# Substitutions in a nanobody against a secreted protein

The target was a secreted protein, or possibly one domain of it.

Target sequence: MTRALFVGGVVDNSEMDLDDMPPPMHYPANTGAGRPRYRLHQIGERADGSVAYAVYGAPELADEEIQRVAEERGYARRFCASPEVPR

Starting nanobody, numbered sequentially along the chain: QWQLVESGGGLVQAGGSLRLSCTASGRIDSSYDFGWYRQTAGNEREWVAYIFGDGGALYADSVKGRFTISRDNAKNTVYLQMNSLKPEDTAVYYCAAWDYDDDSDDDSLEPDSWGQGTPVTVSS

Computed backbone of the complex, before any changes:
């Protein structure tokens, strides 16, 4: 079970479980032609290689700010996982 | 033009339940996200719940476990089921919509549309 974690925007600091799928590069994955969406910034991998969490950042935030917030909120420690760049 | 109309507000005793409805004037589909906000006098609107086009739902900490947002695209309606109501839930509740199929130049995460609000009073 992978937990989506949101940084910035309307749903800042919110969480939800993702379905049994790889984390999509944007959330929601189903996209229209219009405004920007949350984008996948990092994943948290457990020691066994499974994905514990996925951090989605608001489109207006720089990667550095998303990373700083994720570190402040302690996601890696809370999920006992290591942050990795998504593939 | 998109319009949102809230209904279902009223007076209820603490511990009670209400179901708010938000009916859109146009068709809704997976390209639309919706949210509920609430506002007390002298304060800014506070986010309460958000529902993505795919049905994924998120909640503010103050309402988790008590409120449920849902959508019925066939009826152009979004709902907020409010259970275990507390006096601090007293507010005017607003529905908001984001149109992700809109080709406007607006890059903001601000809603495209707001309803007029429906008042909810929870007595102790």
């Amino acid at each position: 079970m992978t937990r989506a974690l949101f940084v910035g925007g309307v749903v800042d600091n919110s969480e939800m479980d993702l379905d049994d799928m790889p984390p999509p590069m944007h959330y929601p994955a189903n996209t229209g032609a219009g405004r920007p969406r949350y984008r996948l910034h990092q994943i948290g991998e457990r020691a066994d290689g499974s994905v514990a969490y996925a951090v989605y950042g608001a489109p207006e935030l720089a990667d550095e700010e998303i990373q700083r917030v994720a570190e402040e909120r302690g996601y890696a420690r809370r999920f006992c996982a290591s942050p990795e760049v998504p593939r | 033009q998109w319009q949102l109309v809230e209904s279902g507000g009223g007076l209820v005793q603490a511990g009670g339940s209400l179901r708010l409805s938000c009916t859109a004037s146009g068709r809704i589909d997976s390209s639309y996200d919706f949210g509920w906000y609430r506002q007390t006098a002298g304060n800014e609107r506070e986010w309460v719940a958000y529902i993505f086009g795919d049905g994924g739902a998120l909640y503010a900490d103050s309402v988790k476990g008590r409120f449920t947002i849902s959508r019925d695209n066939a009826k152009n309606t979004v709902y907020l089921q409010m259970n275990s109501l507390k006096p601090e839930d007293t507010a005017v509740y607003y529905c908001a919509a984001w149109d992700y199929d809109d080709d406007s130049d607006d890059d903001s995460l601000e809603p495209d549309s707001w309803g007029q609000g429906t008042p909810v009073t929870v007595s102790s």

The structures were computed rather than measured, so every effect on binding described here is a prediction.

## S108T

The first candidate added a methyl group to the nanobody's Ser108, a CDR3 residue that only grazed target Arg35. It was expected to bind about as well as the starting design, which remained the baseline. Thr108 was just as peripheral, and new packing elsewhere, of binder Tyr100 against target Pro28 and Thr31 and binder Leu109 against target Tyr38, brought no evident benefit.

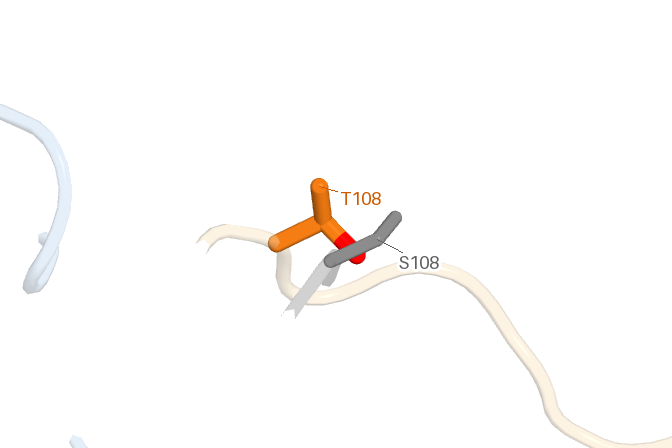
S108T, with the old side chain gray and the new one orange; target residues, blue in the close-ups, are too distant to appear here. Here and below, any dashes link polar atoms that lie close in one sampled model; a bond that most other predictions lack is treated as absent in the text.

## W98E

Trp98 in CDR3 lay against target Val10, and this substitution exchanged its large ring for an acid. Predicted binding was essentially unchanged, and the tryptophan was kept. Glu98 found no lasting partner, while binder Asp102 settled against target Arg35. The ring's contact with Val10 therefore appeared dispensable in this setting.

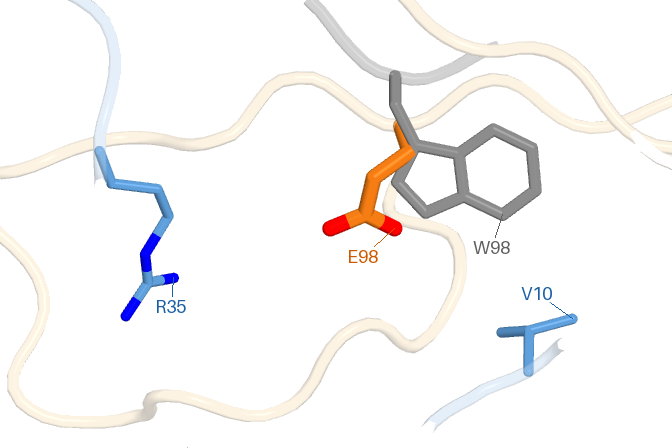
W98E beside target Val10 and Arg35.

## D105S

Asp105, in an acidic stretch of CDR3, had no stable contact with the target. With serine there, the candidate was expected to be a stronger binder, and it became the baseline.

Ser105 only brushed target Gly34 and Pro36, but nearby binder residues engaged: Asp101 hydrogen-bonded to the backbone of target Gly32, the backbone of Asp107 bonded to target Arg35, and Tyr100 met target Pro28. Removing a charge from a crowded run of aspartates may have let the loop settle more favorably.

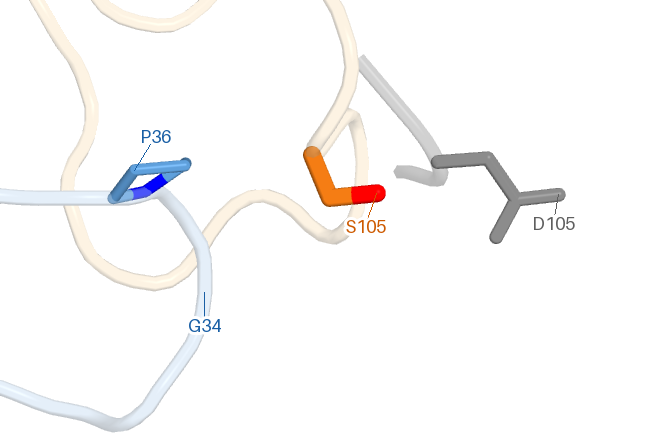
D105S near target Gly34 and Pro36, with the old binder superimposed on the new pose.

## A57T

Ala57 in CDR2, in slight contact with target Met16, was enlarged to threonine. The result was expected to be a weaker binder and was set aside. Thr57 did no more with Met16 than alanine had. Binder Tyr37 gained contact with target Val10, while binder Ser108 came away from target Pro36. A branched side chain may have suited this part of CDR2 poorly, though the contacts gave no clear cause.

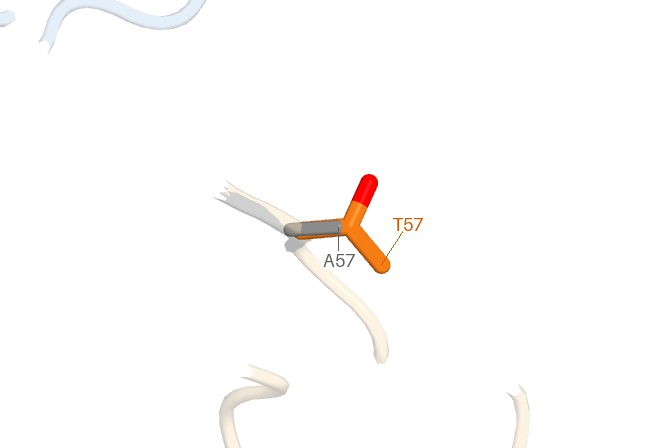
A57T, with no target residue near enough to be drawn.

## D54F

Asp54 in CDR2 hydrogen-bonded to target Tyr27, and phenylalanine took its place. This candidate was expected to be a far weaker binder, so the aspartate stayed. No reliable pose emerged, leaving no new contacts to interpret. Plausibly, a bulky hydrophobic ring could not be accommodated where a short polar group had been.

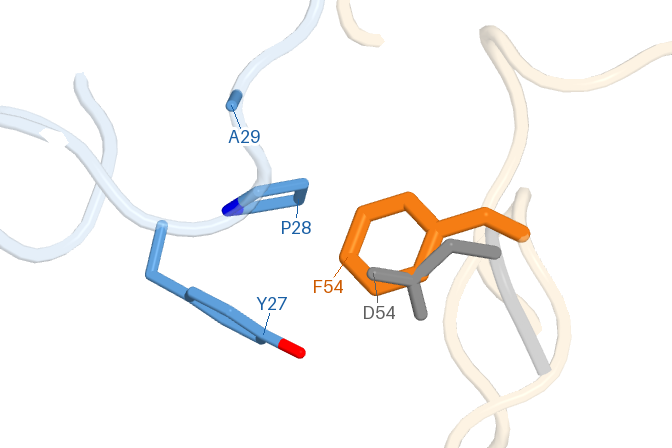
D54F with target Tyr27, Pro28 and Ala29.

## Y100H

Tyr100 in CDR3 rested against target Pro28, Thr31, Arg35 and Arg37 and shared a main-chain hydrogen bond with Gly34. Histidine here was expected to give a weaker binder and was not kept.

His100 made main-chain bonds to target Gly34 and Arg35, but its packing shrank to Arg35 alone. The smaller, more polar ring probably covered too little of the target for the added backbone pairing to compensate.

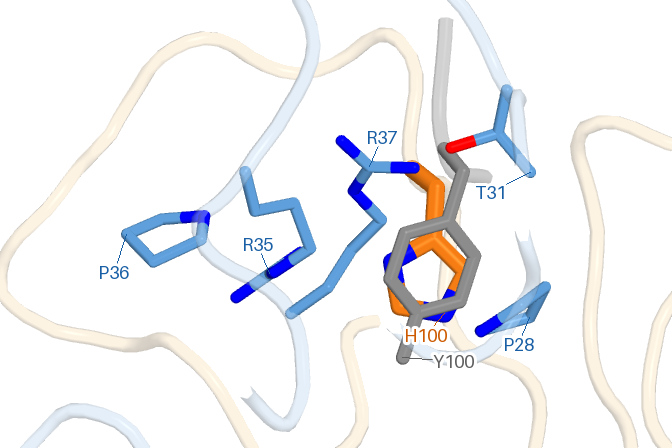
Y100H among target Pro28, Thr31, Arg35, Pro36 and Arg37.

## S108G

In the baseline, binder Ser108 now lay against target Pro36 and bonded through its backbone to target Arg35. Trimming it to glycine gave what was expected to be a stronger binder, and S108G was carried forward alongside D105S.

Gly108 merely skimmed target Val10, but the interface reorganized around target Arg37, which gained packing and a salt bridge from binder Asp33 and a hydrogen bond from the backbone of binder Ser30. In exchange, binder Asp54 lost its bond to target Tyr27, and binder Tyr100 lost its packing with target Pro28 and its bond to Gly34. Glycine allows backbone angles that serine and threonine disfavor, which may have made this arrangement accessible.

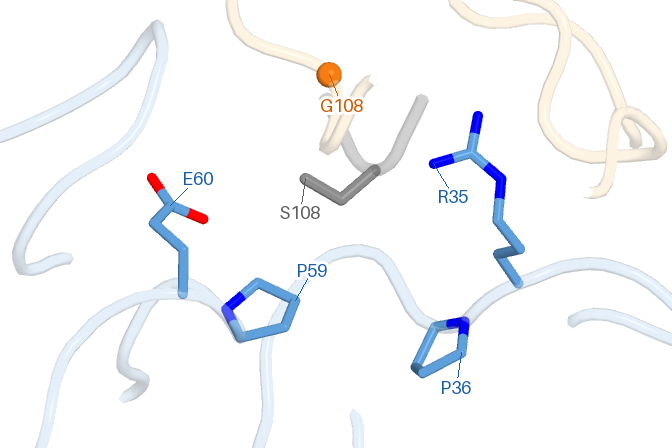
S108G with target Arg35, Pro36, Pro59 and Glu60.

## D33Q

The next substitution put glutamine at Asp33, the CDR1 residue that lay against target Arg37 and paired with its charge. A far weaker binder was expected, and the baseline stood. The complex could not be modeled with confidence. Glutamine can hydrogen-bond, but it is longer and neutral, so loss of the salt bridge was a likely cause.

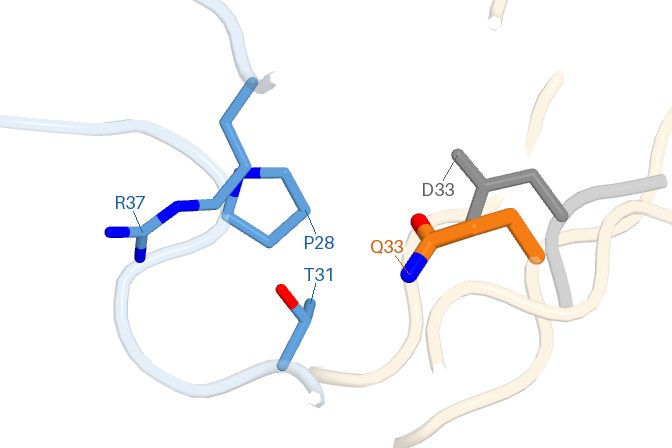
D33Q near target Pro28, Thr31 and Arg37.

## F52M

Phe52 in CDR2 sat among target Met16, Tyr27, Pro28, Arg37 and Tyr38. The methionine candidate was expected to be a much weaker binder and was dropped. Met52 kept target Met16 and Tyr27 and reached Phe6, but lost Pro28, Arg37 and Tyr38. Hydrophobicity alone seemed insufficient: a flat, rigid ring offers proline, arginine and tyrosine a broad face that a flexible chain cannot.

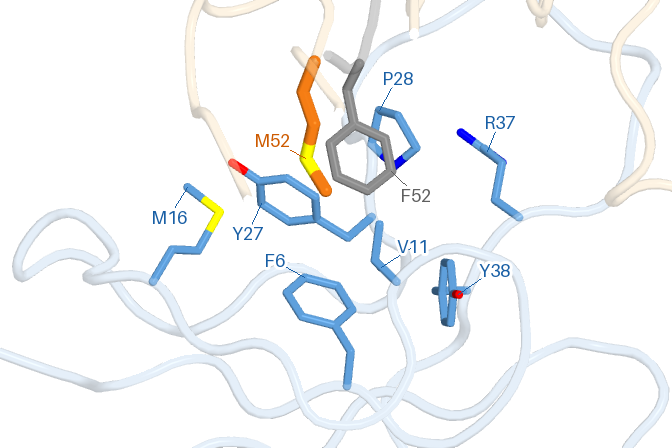
F52M amid target Phe6, Val11, Met16, Tyr27, Pro28, Arg37 and Tyr38.

## D106N

Asp106 in CDR3 had formed a salt bridge with target Arg35 in the starting design, but by now hardly touched it. Converted to its neutral amide, it was expected to yield a stronger binder, and D106N joined the baseline.

The backbone of Asn106 hydrogen-bonded to target Arg35, as did both the backbone and side chain of binder Ser104. Binder Ser30 gained contact with target Ala33, while binder Leu109 left target Gly9. With the salt bridge already gone, shedding the charge probably cost little and may have eased repulsion within CDR3, letting it close around the arginine.

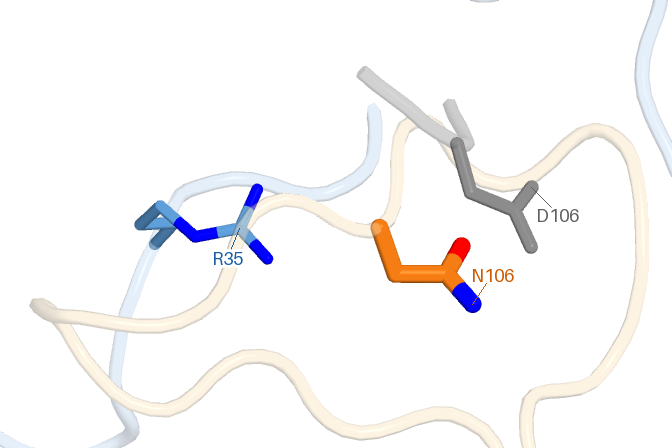
D106N beside target Arg35.

## D107N

The same change was made at binder Asp107, which lightly touched target Glu60. This candidate was expected to be neither stronger nor weaker as a binder, and it was not adopted. Asn107 kept the same faint contact. Removing negative charge from CDR3 was apparently not helpful everywhere, even near an acidic target residue.

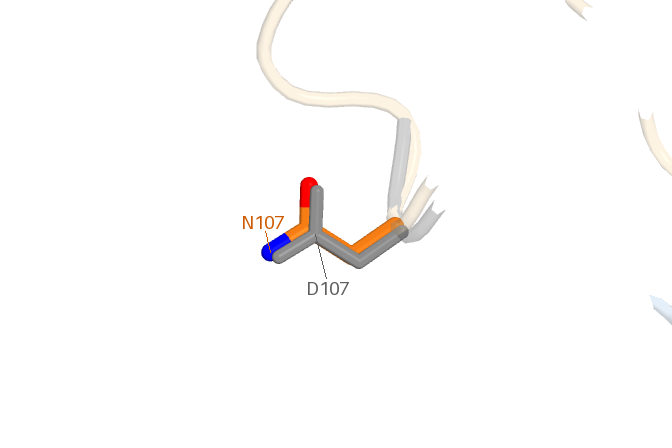
D107N, with no target residue within drawing range.

## Y100E

Binder Tyr100, now lying against target Arg35 and Arg37 and paired with the main chain of Arg35, was changed to glutamate. The candidate was expected to be a far weaker binder and was discarded.

Glu100 only grazed target Ala33, Gly34 and Arg35. In CDR1, Ser30 lost its hold on target Ala33 and Arg37, and Asp33 its packing against Arg37. New contacts from binder Trp98 to target Arg35 and binder Leu109 to target Gly9 did not make up for this. Here the arginines seemed to favor an aromatic surface over an opposite charge.

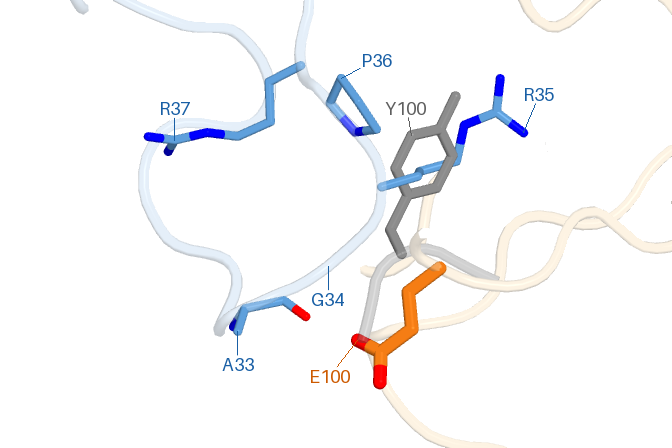
Y100E along the target loop from Ala33 to Arg37.

## Y100W

Tryptophan was then tried in place of binder Tyr100, against the same target arginines. Binding was expected to be about equal, and tyrosine remained. Trp100 reproduced both the main-chain bond to target Arg35 and the packing against Arg35 and Arg37. Taken with histidine and glutamate, this suggested that a large aromatic ring mattered more than the tyrosine hydroxyl.

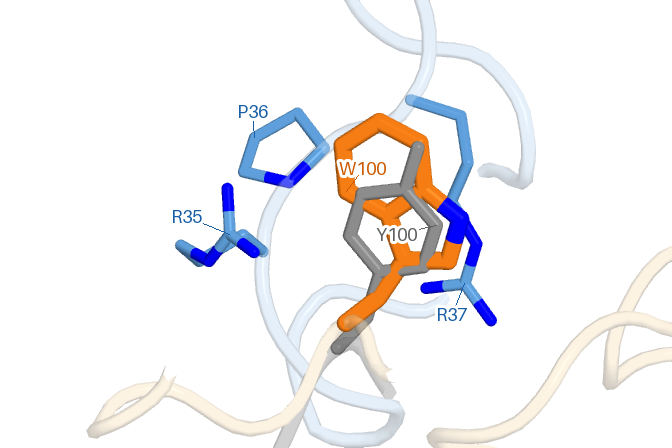
Y100W with target Arg35, Pro36 and Arg37.

## D54W

Binder Asp54, which now rested against target Pro28, was replaced with tryptophan. The expectation was a much weaker binder, and the baseline was retained. As with phenylalanine, no trustworthy pose was obtained. Since the bond to target Tyr27 had already gone, bulk or loss of charge explained the two aromatic substitutions better than loss of that bond.

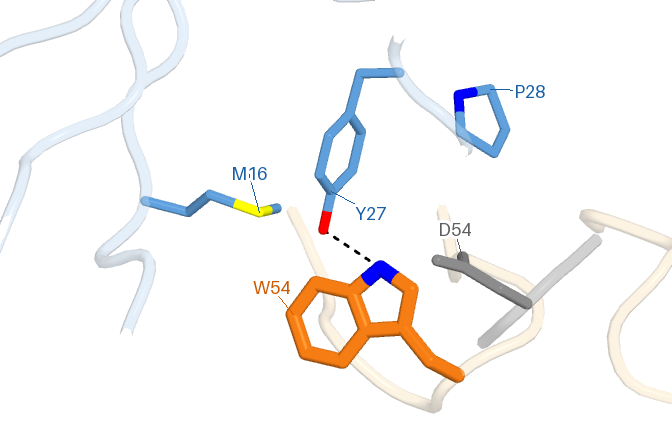
D54W near target Met16, Tyr27 and Pro28.

## S31A

Ser31 in CDR1 made glancing contact with target Ala33, Gly34 and Arg37. Removing its hydroxyl left expected binding much the same, and the substitution was not carried forward. Ala31 brushed the same residues, so the hydroxyl probably contributed little.

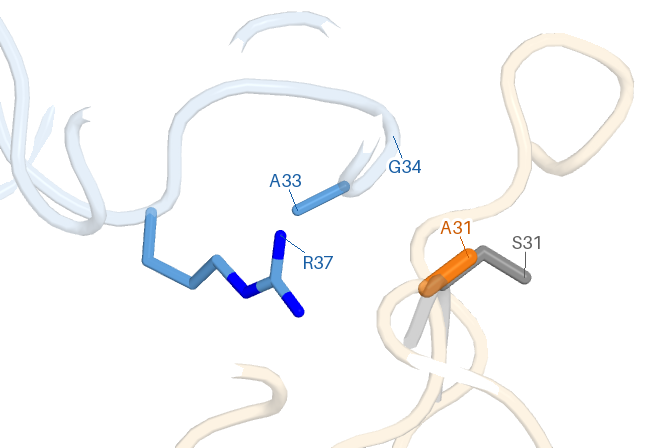
S31A beside target Ala33, Gly34 and Arg37.

## S105Q

Binder Ser105, introduced earlier and now just within reach of target Arg35, was lengthened to glutamine. A comparable binder was expected, and serine stayed. Gln105 touched Arg35 just as lightly. This fitted the idea that the predicted gain from D105S came from removing aspartate, with no special need for serine.

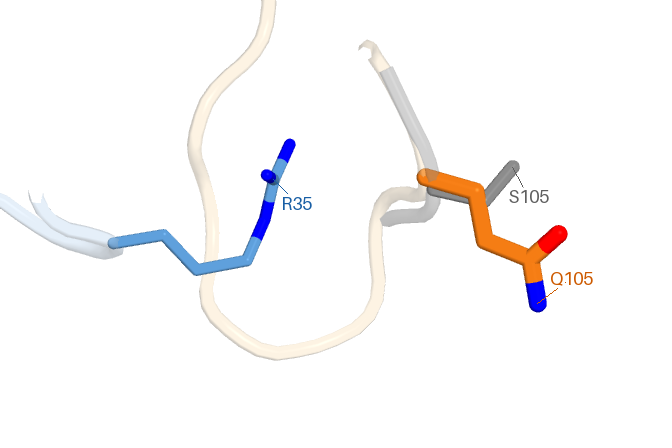
S105Q next to target Arg35.

## W98I

Binder Trp98, still against target Val10, was changed to isoleucine. This candidate was expected to be a far weaker binder and went no further.

The pose shifted, and Ile98 lay against target Arg35. Binder Phe52, Asp54 and Tyr100 picked up target Phe6, Tyr27 and Pro28 respectively, but CDR1 lost contacts with target Ala33 and Arg37. Glutamate had been tolerated without touching Val10, so losing that contact was an incomplete explanation. Isoleucine's branching may have distorted the base of CDR3, or this later baseline may have depended more on tryptophan.

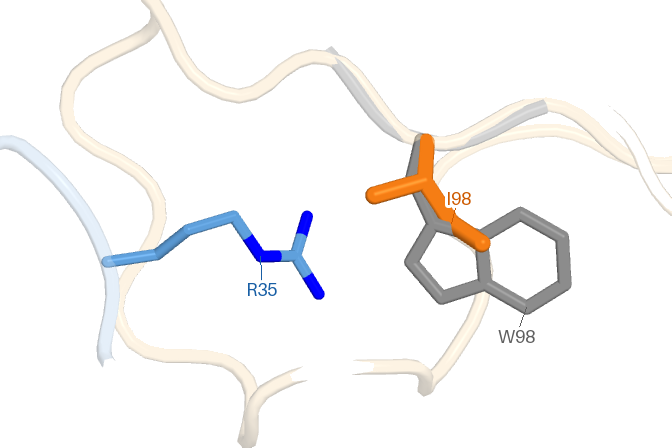
W98I at target Arg35, with the old binder superimposed on the new pose.

## A57L

Leucine replaced binder Ala57, still at the fringe of target Met16. It was expected to make a weaker binder, so alanine was kept. Despite its reach, Leu57 hardly engaged Met16, although binder Phe52 gained contact with target Phe6. The contacts did not explain the loss, but threonine and leucine together suggested a preference for a small side chain.

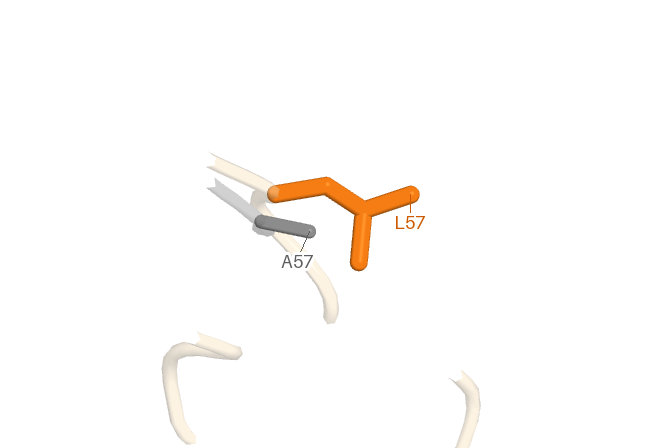
A57L, with no target residue close enough to show.

## S30Y

Ser30 in CDR1 lay against target Ala33 and bonded through its backbone to target Arg37. With tyrosine there, the candidate was expected to be a weaker binder, and it was not retained. Tyr30 preserved the backbone bond but traded Ala33 for target Asn30 and Thr31, while binder Ser31 bonded to the backbone of target Gly34. Nothing in these contacts clearly accounted for the decline, though fitting the ring may have strained the adjoining loops.

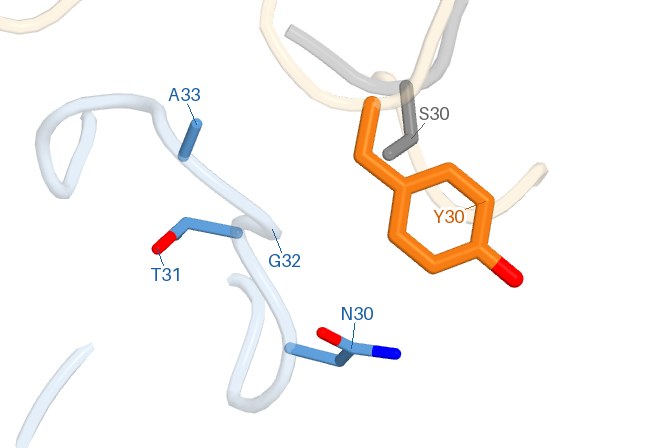
S30Y with target Asn30, Thr31, Gly32 and Ala33.

## D105S+S108G+D106N

The best design in the series combined these CDR3 substitutions. It was expected to be a far stronger binder than the starting nanobody, although its modeled interface carried only moderate confidence.

Final sequence: QWQLVESGGGLVQAGGSLRLSCTASGRIDSSYDFGWYRQTAGNEREWVAYIFGDGGALYADSVKGRFTISRDNAKNTVYLQMNSLKPEDTAVYYCAAWDYDDDSSNDGLEPDSWGQGTPVTVSS

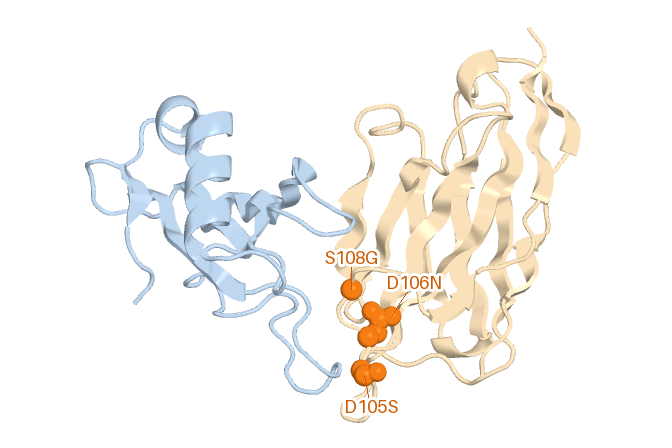
The whole final complex, with the target pale blue, the binder pale orange and the side chains that differ from the start as orange spheres.

## What the predictions favored against this target

The predictions favored a binder that gripped the target loop bearing Arg35 and Arg37. Arg37 was best served by an acid at binder position 33, supported by the backbone of position 30, where serine was preferred to tyrosine. Arg35 was held largely by the CDR3 backbone, at Asp99, Tyr100, Asp101, Ser104 and Asn106. A large aromatic at binder position 100, either tyrosine or tryptophan, covered both arginines. Neutral residues at 105 and 106 and glycine at 108 were favored, probably for their effect on the shape of CDR3.

Beside this polar grip, binder Phe52 supplied a ring against target Tyr27, Pro28, Arg37 and Tyr38. Binder Trp47 and Tyr50 covered target Val10 and Val11, and binder Leu58 lay on the target strands at Phe6 and Ser14 to Met16, though those three binder positions were never varied.

In the binder, the predictions argued against bulky aromatics at 54, enlarging Ala57, isoleucine at 98, glutamine at 33, and giving up the large rings at 52 or 100. An acid near an arginine was not automatically useful: it was favored at 33, where it formed a salt bridge, and strongly disfavored at 100, where it displaced aromatic packing.